# A minibinder against a MerR family transcriptional regulator

A lone phenylalanine, flanked in sequence by charged and polar residues, is the most distinctive feature of the site on this target, a MerR family transcriptional regulator from Enterobacterales. The rest of the mostly helical site runs through glutamines and lysines to a stretch rich in leucine.

Target sequence: MRPSDLAKLTGVSNRVLRHYESKGLIRSRRLDNGYRDYDPKEAEKVKWVISLIKCGFSTRQIAELEKFSQISDMDDDRFIMCLEQHRNKLQALDTLIELLNERRNALAARIHSYE

Starting binder, 81 residues: MTAEEIAKKIKKLAKQFEELGGEFGSKAIRRASKKNQKQLEKLAKKVEDDDDDDDDDLEDIEAVVNNFQEDLDEFKKVVSD

In silico complex, binder last:
């Protein structure tokens, strides 16, 4: 499919698609007329990358997680390691939420002292 | 990367979390940094004590270390901003 079709299907810009390609997360090929063409399977890959970006993973972290993404056996040690990395990301997010709440509460108290 | 090189990276990263936890008054950052420091210290000892790790096992461990490094960088950014 054309870059504009993939962008529309996945909800990201052509610039974002080129960024993901530069990070090795997706691949394109050149048609005879020189235009880029994406395998339809890349749409699922882009959606997978987007889902992890929404969770706060960096593209570098996503590239590391891809090494585990082809493991279907939930008893495999590598699947367990992948799940633990998701849990660690969740803990990191919870930490940042607590930090922002600390800042919010400090500011709220400061505002209250002027009222 | 060799097991020795990975273990050194893990120990350096654990020390960076320790330093971040002592930086200033966020209870959340201090608690998370100490937990991450302890997890990394255990990982480093496991890597040092297990001489039969193969290249695939070390690559998996390095992926975990890189994810911790990204989390440290994010904590530093939010703390300093």

All structures and outcomes described here were computed, and none was measured. Each trial altered the best design so far, called the incumbent, and was compared with it.

At the start, the binder's helix 2 and the preceding loop lay against target residues Q91 to E102. Its helix 3 ran from target F68 and R78, past Q61, Q85 and K89, to L96 and R103.

## The contact faces of helices 2 and 3

In trial 1, predicted binding after A32V+D60N+I61L+E70P was far weaker. The variant had no reliable pose, so its new contacts could not be read. Binder A32 had rested on target T95, and I61 had grazed M81. Binder D60 had formed a salt bridge with target R78, and E70 another with target R60. Proline in helix 3 was a plausible culprit, since it lacks the backbone NH a helix needs, but no change was isolated.

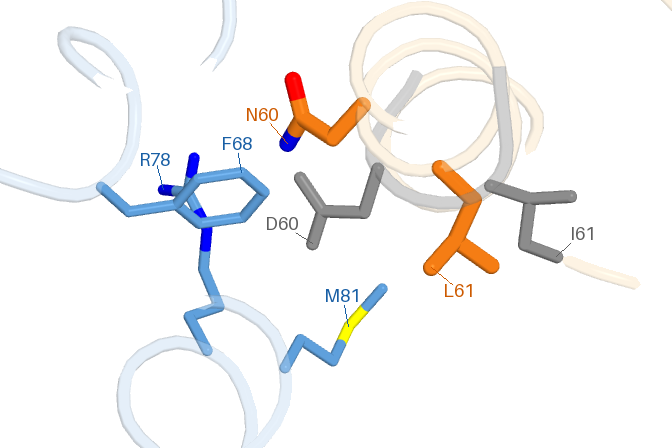
D60N and I61L near target F68, R78 and M81, with the variant laid onto the earlier pose, old side chains in gray, new ones in orange and target residues in blue. Only one of the repeated predictions is pictured each time, with dashes for its possible hydrogen bonds; a bond that most other predictions lack is treated as absent in the text.

Trial 2 introduced K27R+V64A, and predicted affinity worsened. The backbone of binder K27 had hydrogen bonded to target E102, and binder V64 had packed against Q85. Arginine kept the charge while alanine removed bulk, so lost packing seemed the likelier cause, although the model could not place this variant with confidence.

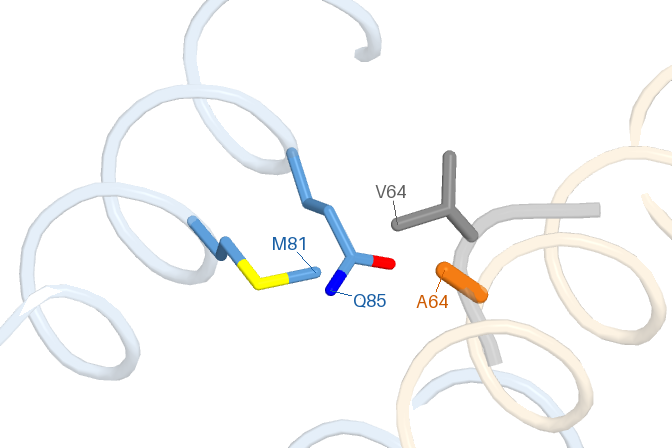
V64A near target M81 and Q85, with the variant laid onto the earlier pose.

For trial 3, K27P+F75I, the prediction was that binding was sharply down, and no dependable pose emerged. Proline at binder position 27 could not donate a backbone hydrogen bond to target E102. Isoleucine also shrank binder F75, which had covered target A92, T95 and L96. The trial did not separate the two effects.

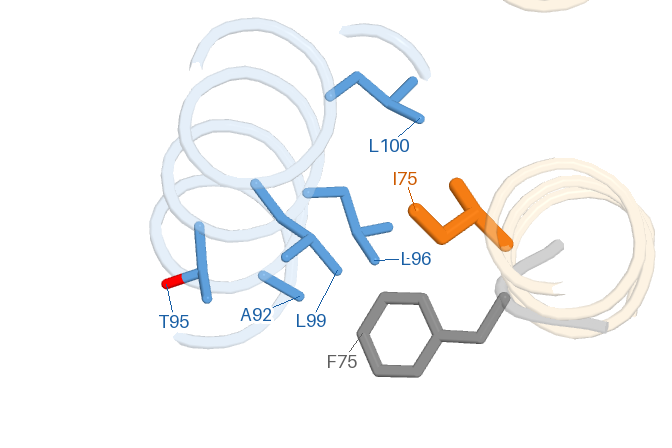
F75I near target A92, T95, L96, L99 and L100.

In trial 4, A28N+F68D left the binder's modelled hold far looser than the incumbent's, with its placement uncertain. Binder A28 had fitted against target E98 while its backbone bonded to E102, and asparagine may have crowded that spot. The binder's own F68 had only brushed target N88, but an aspartate there may have put charge where the fold needed a nonpolar group.

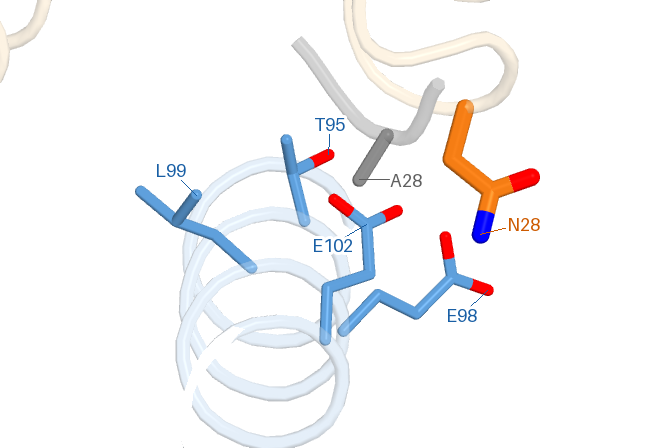
A28N near target T95, E98, L99 and E102, with the variant laid onto the earlier pose.

Trial 5, K27Q+A28G+V78I+V79P, was worth a look because it severely impaired predicted binding. The changes fell at both ends of the interface around target L99: binder K27 and A28 had bonded to E102, V78 had packed on L96 and L99, and V79 had skimmed L99 and R103. Glycine and proline both tend to destabilize helices, but without a trustworthy pose the cause stayed open.

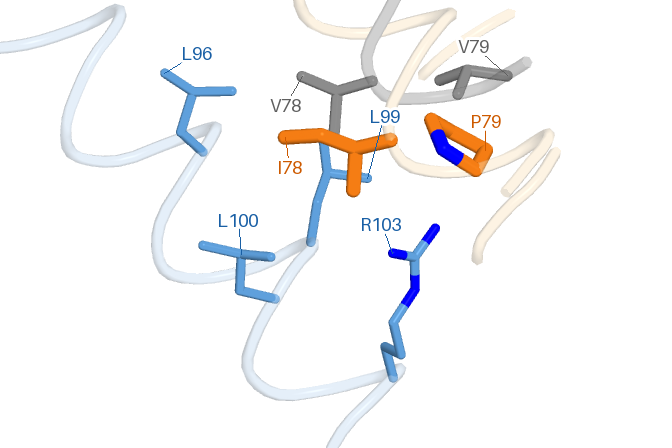
V78I and V79P near target L96, L99, L100 and R103.

## Helix 3 across the polar patch

In trial 6, computed binding after K27R+E70R was on par with the incumbent's. Binder R27 kept only faint contact with target E102. At binder position 70, arginine gave up the salt bridge to target R60 and formed one with E64, still packing on R60 and Q61. That exchange may have offset the losses, which included binder N67's contacts with Q61 and binder D60's packing on target R78. Neither change was kept.

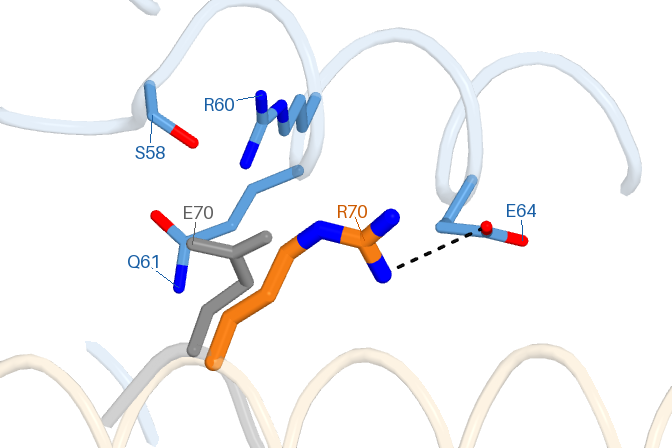
E70R near target S58, R60, Q61 and E64.

In trial 7, predicted binding after D71N was stronger. Binder D71 had formed a salt bridge with target K89, whereas N71 hydrogen bonded to Q61. Binder Q39 also gained a hydrogen bond to target N88, and binder F68 settled against the same residue. An amide can both donate and accept hydrogen bonds and costs less to bury than a carboxylate, which may explain why it outperformed an ion pair. This variant became the incumbent.

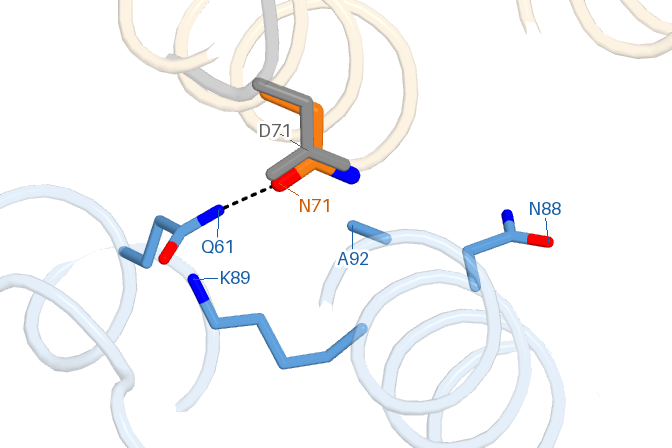
D71N near target Q61, N88, K89 and A92.

Trial 8 introduced D60N+V79A, and predicted affinity was maintained. Binder N60 lost the salt bridge to target R78 but still packed on target F68 and M81. Binder A79 made a backbone hydrogen bond to R103, which valine had hardly reached. Either the salt bridge was worth little or the new bond compensated for it. The incumbent stayed.

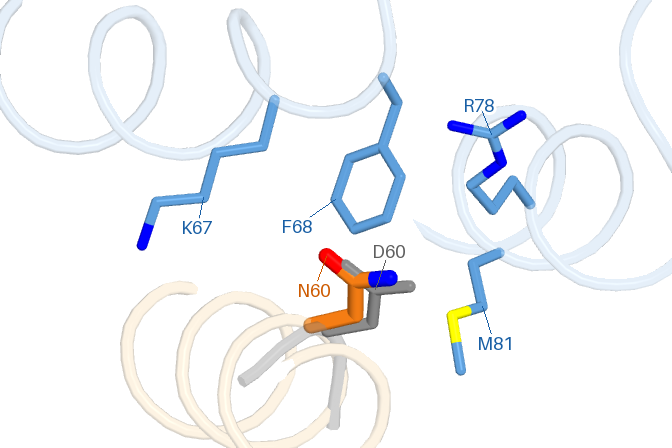
D60N near target K67, F68, R78 and M81.

For trial 9, N67S, the prediction was that binding was down. Binder N67 had packed on target Q61 and hydrogen bonded to Q85, while serine made only glancing contact with either. The bond from binder Q39 to target N88 also disappeared. Serine was polar but apparently too short to span the glutamines, and it was dropped.

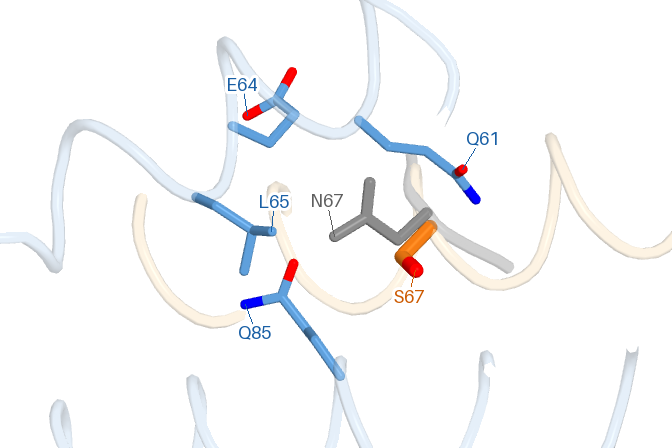
N67S near target Q61, E64, L65 and Q85.

In trial 10, E70K left the modelled hold far looser than the incumbent's, and no credible pose remained. Binder E70 had paired with target R60, so lysine put like charges together. Charge alone could not explain the result, because arginine had been tolerated in trial 6. Lysine may have failed to make arginine's bridge to target E64, though the two trials also differed at binder positions 27 and 71.

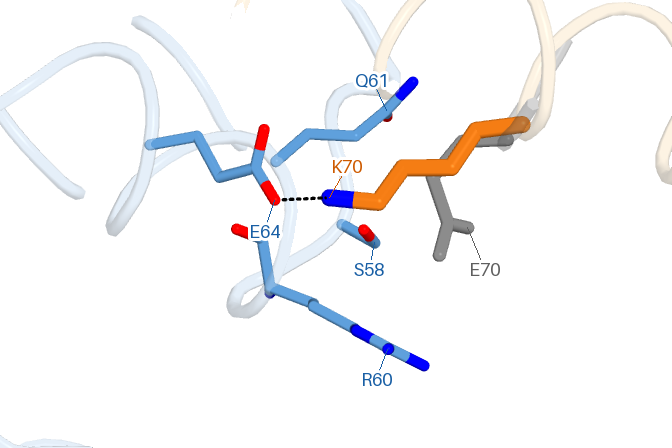
E70K near target S58, R60, Q61 and E64.

## The flanks of the interface

Trial 11, Q39K+D60N+E74Q+S80N, was worth a look because it improved predicted binding. Binder K39 retained the hydrogen bond to target N88, added one to Q91 and formed a salt bridge with E84. Binder Q74 turned a salt bridge with K89 into a hydrogen bond and stayed against L96. N60 again gave up target R78, N80 made no lasting contact, and the backbone of binder V79 gained a bond to R103. Lysine's reach offered a plausible explanation, but the credit belonged to the set, and all four changes were carried forward.

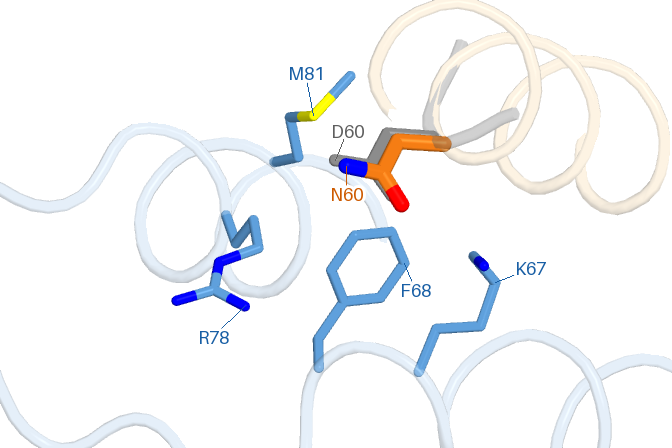
D60N near target K67, F68, R78 and M81.

In trial 12, computed binding after S26N+D81S was level with the incumbent's. In the binder's loop, N26 preserved serine's hydrogen bond to target E102 and added packing on L99. At the binder's tip, S81 just grazed R103, where aspartate had held no stable contact. Either small polar residue seemed able to serve E102, and the incumbent was retained.

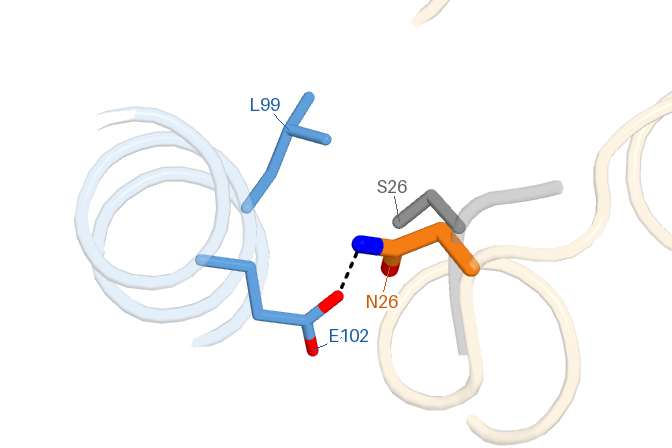
S26N near target L99 and E102.

In trial 13, predicted binding after N60Y+N67Q was essentially the same. Tyrosine at binder position 60 spread over target K67, F68, I71 and R78 but left M81. The longer Q67 moved off target Q61 to pack on Q85 and bond to its backbone. Meanwhile, binder N71 lost its packing on A92 and Q74 lost its bond to K89. Broader coverage at one end of helix 3 seemed to be paid for farther along, and neither change was kept.

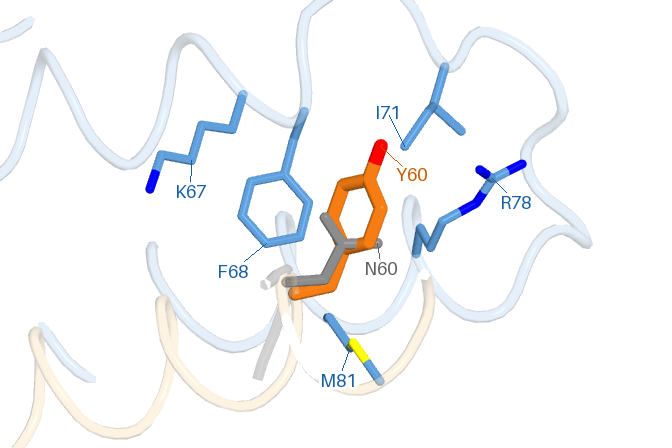
N60Y near target K67, F68, I71, R78 and M81.

## Nonpolar packing along helix 3

Trial 14 introduced F68V in the binder, and predicted affinity worsened. The phenylalanine had lain against target N88, whereas valine scarcely reached N88 or Q85. Binder K39 lost its hydrogen bonds to N88 and Q91, and Q74 came away from L96. These wider losses suggested that the ring helped position both binder helices, and it stayed in the incumbent.

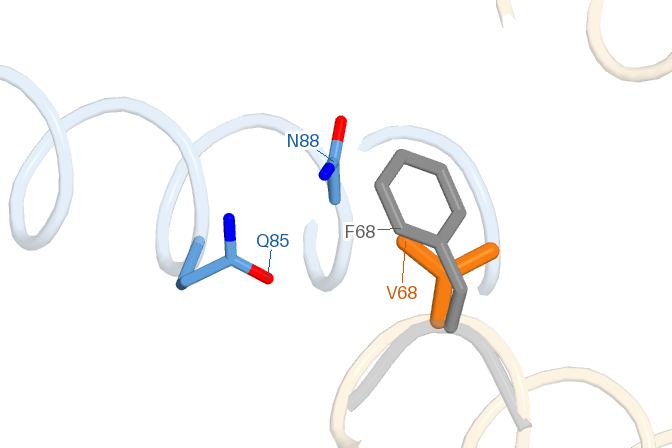
Binder F68V near target Q85 and N88.

For trial 15, F24H+F75I, the prediction was that binding was up. Binder I75 packed on target A92 and L96 but gave up T95, and binder A63 gained packing on target K67. Binder position 24 had no persistent target contact before or after. The smaller isoleucine may have let helix 3 sit closer, though an indirect effect of histidine could not be excluded. The result also pointed to K27P as the likelier problem in trial 3, albeit on a different background. Both changes entered the incumbent.

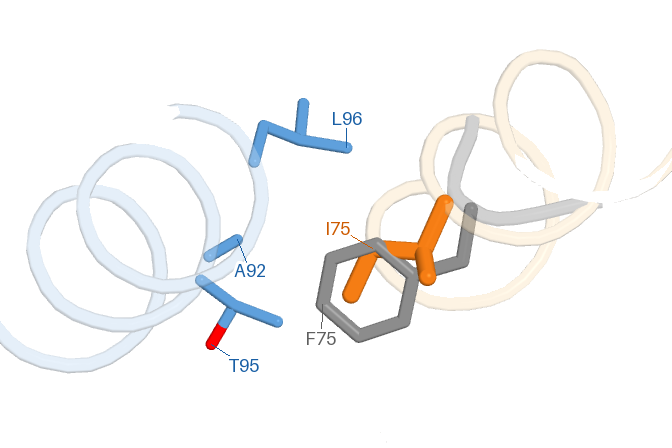
F75I near target A92, T95 and L96.

In trial 16, N60L+Q74R left the modelled hold looser than the incumbent's. Binder L60 added target R78 to its packing on F68 and M81. Binder R74 lay against L96 but replaced the hydrogen bond to K89 with a close approach of positive charges. Binder N67 and N71 gained bonds to N88, while A63 lost target K67 and N66 lost target E64. Repulsion may have shifted the helix, and the pair was discarded.

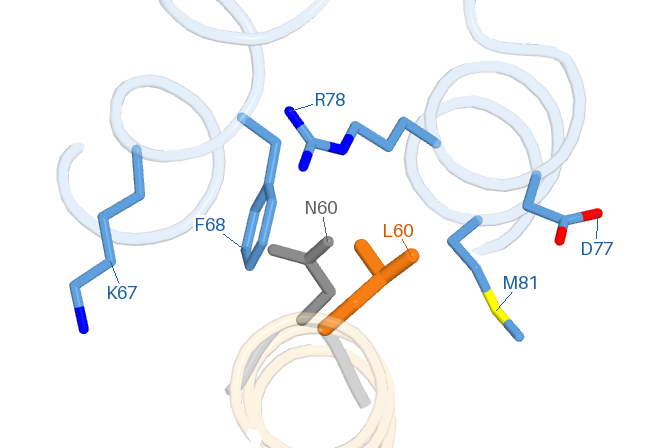
N60L near target K67, F68, D77, R78 and M81.

Trial 17, Q74D+V78I, was worth a look because it impaired predicted binding. Binder D74 formed a salt bridge with target K89, and I78 extended its packing from L96 to L99 while keeping the backbone bond to R103. Both looked favorable, but binder N71 lost its hydrogen bond to K89. Aspartate may have drawn the lysine away, although the contacts did not fully explain the decline. Neither change was kept.

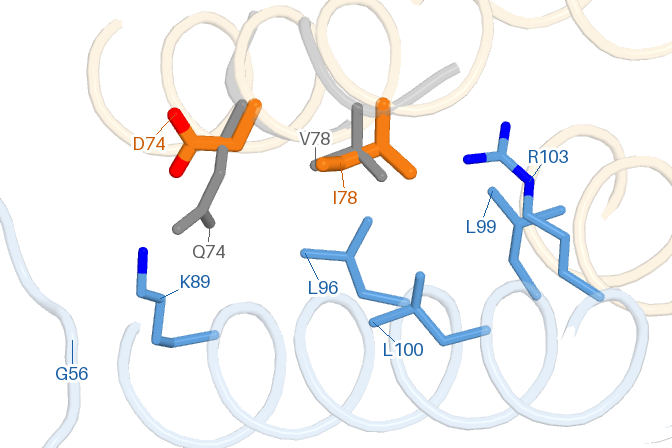
V78I and Q74D near target G56, K89, L96, L99, L100 and R103.

## What the target wants from a binder

The best design came from trial 15 and carried F24H+Q39K+D60N+D71N+E74Q+F75I+S80N. It had a confidently modelled interface and was predicted to bind far better than the start.

Final sequence: MTAEEIAKKIKKLAKQFEELGGEHGSKAIRRASKKNQKKLEKLAKKVEDDDDDDDDDLENIEAVVNNFQENLDQIKKVVND

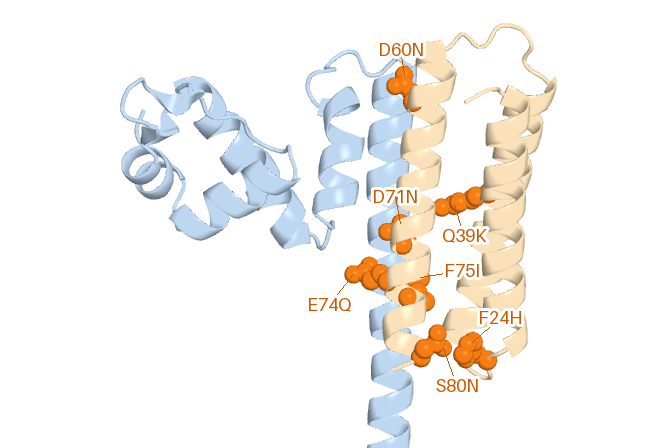
The whole final complex, with the target in pale blue, the binder in pale orange and side chains that differ from the start as orange spheres.

The predictions favored neutral amides across target Q61, Q85 and K89. Asparagine at binder positions 67 and 71 had the clearest support, each from a single change. Glutamine at 74 was supported only in combination, and pairs that placed either charge there lost ground. Binder E70 paired with target R60, N66 bonded to E64, and K39 reached N88 and Q91.

For packing, the predictions favored phenylalanine over valine at binder position 68. The best design set binder A63 and V64 against the surface around target F68 and M81, and I75 and V78 against L96. Binder position 60 appeared to need no negative charge, and larger residues there brought no gain in the pairs tried. Binder S26, A28 and R31 supplied hydrogen bonds and charge for target E102 and E98, while I29 and A32 covered L99 and T95.

The predictions argued against lysine at binder position 70 and against shortening positions 67 or 68. Every variant with a new proline in the contact helices also fared far worse, though always alongside other changes. An added salt bridge or a broader contact was not enough in itself, so the predictions favored changes that also preserved the polar network along the middle of helix 3.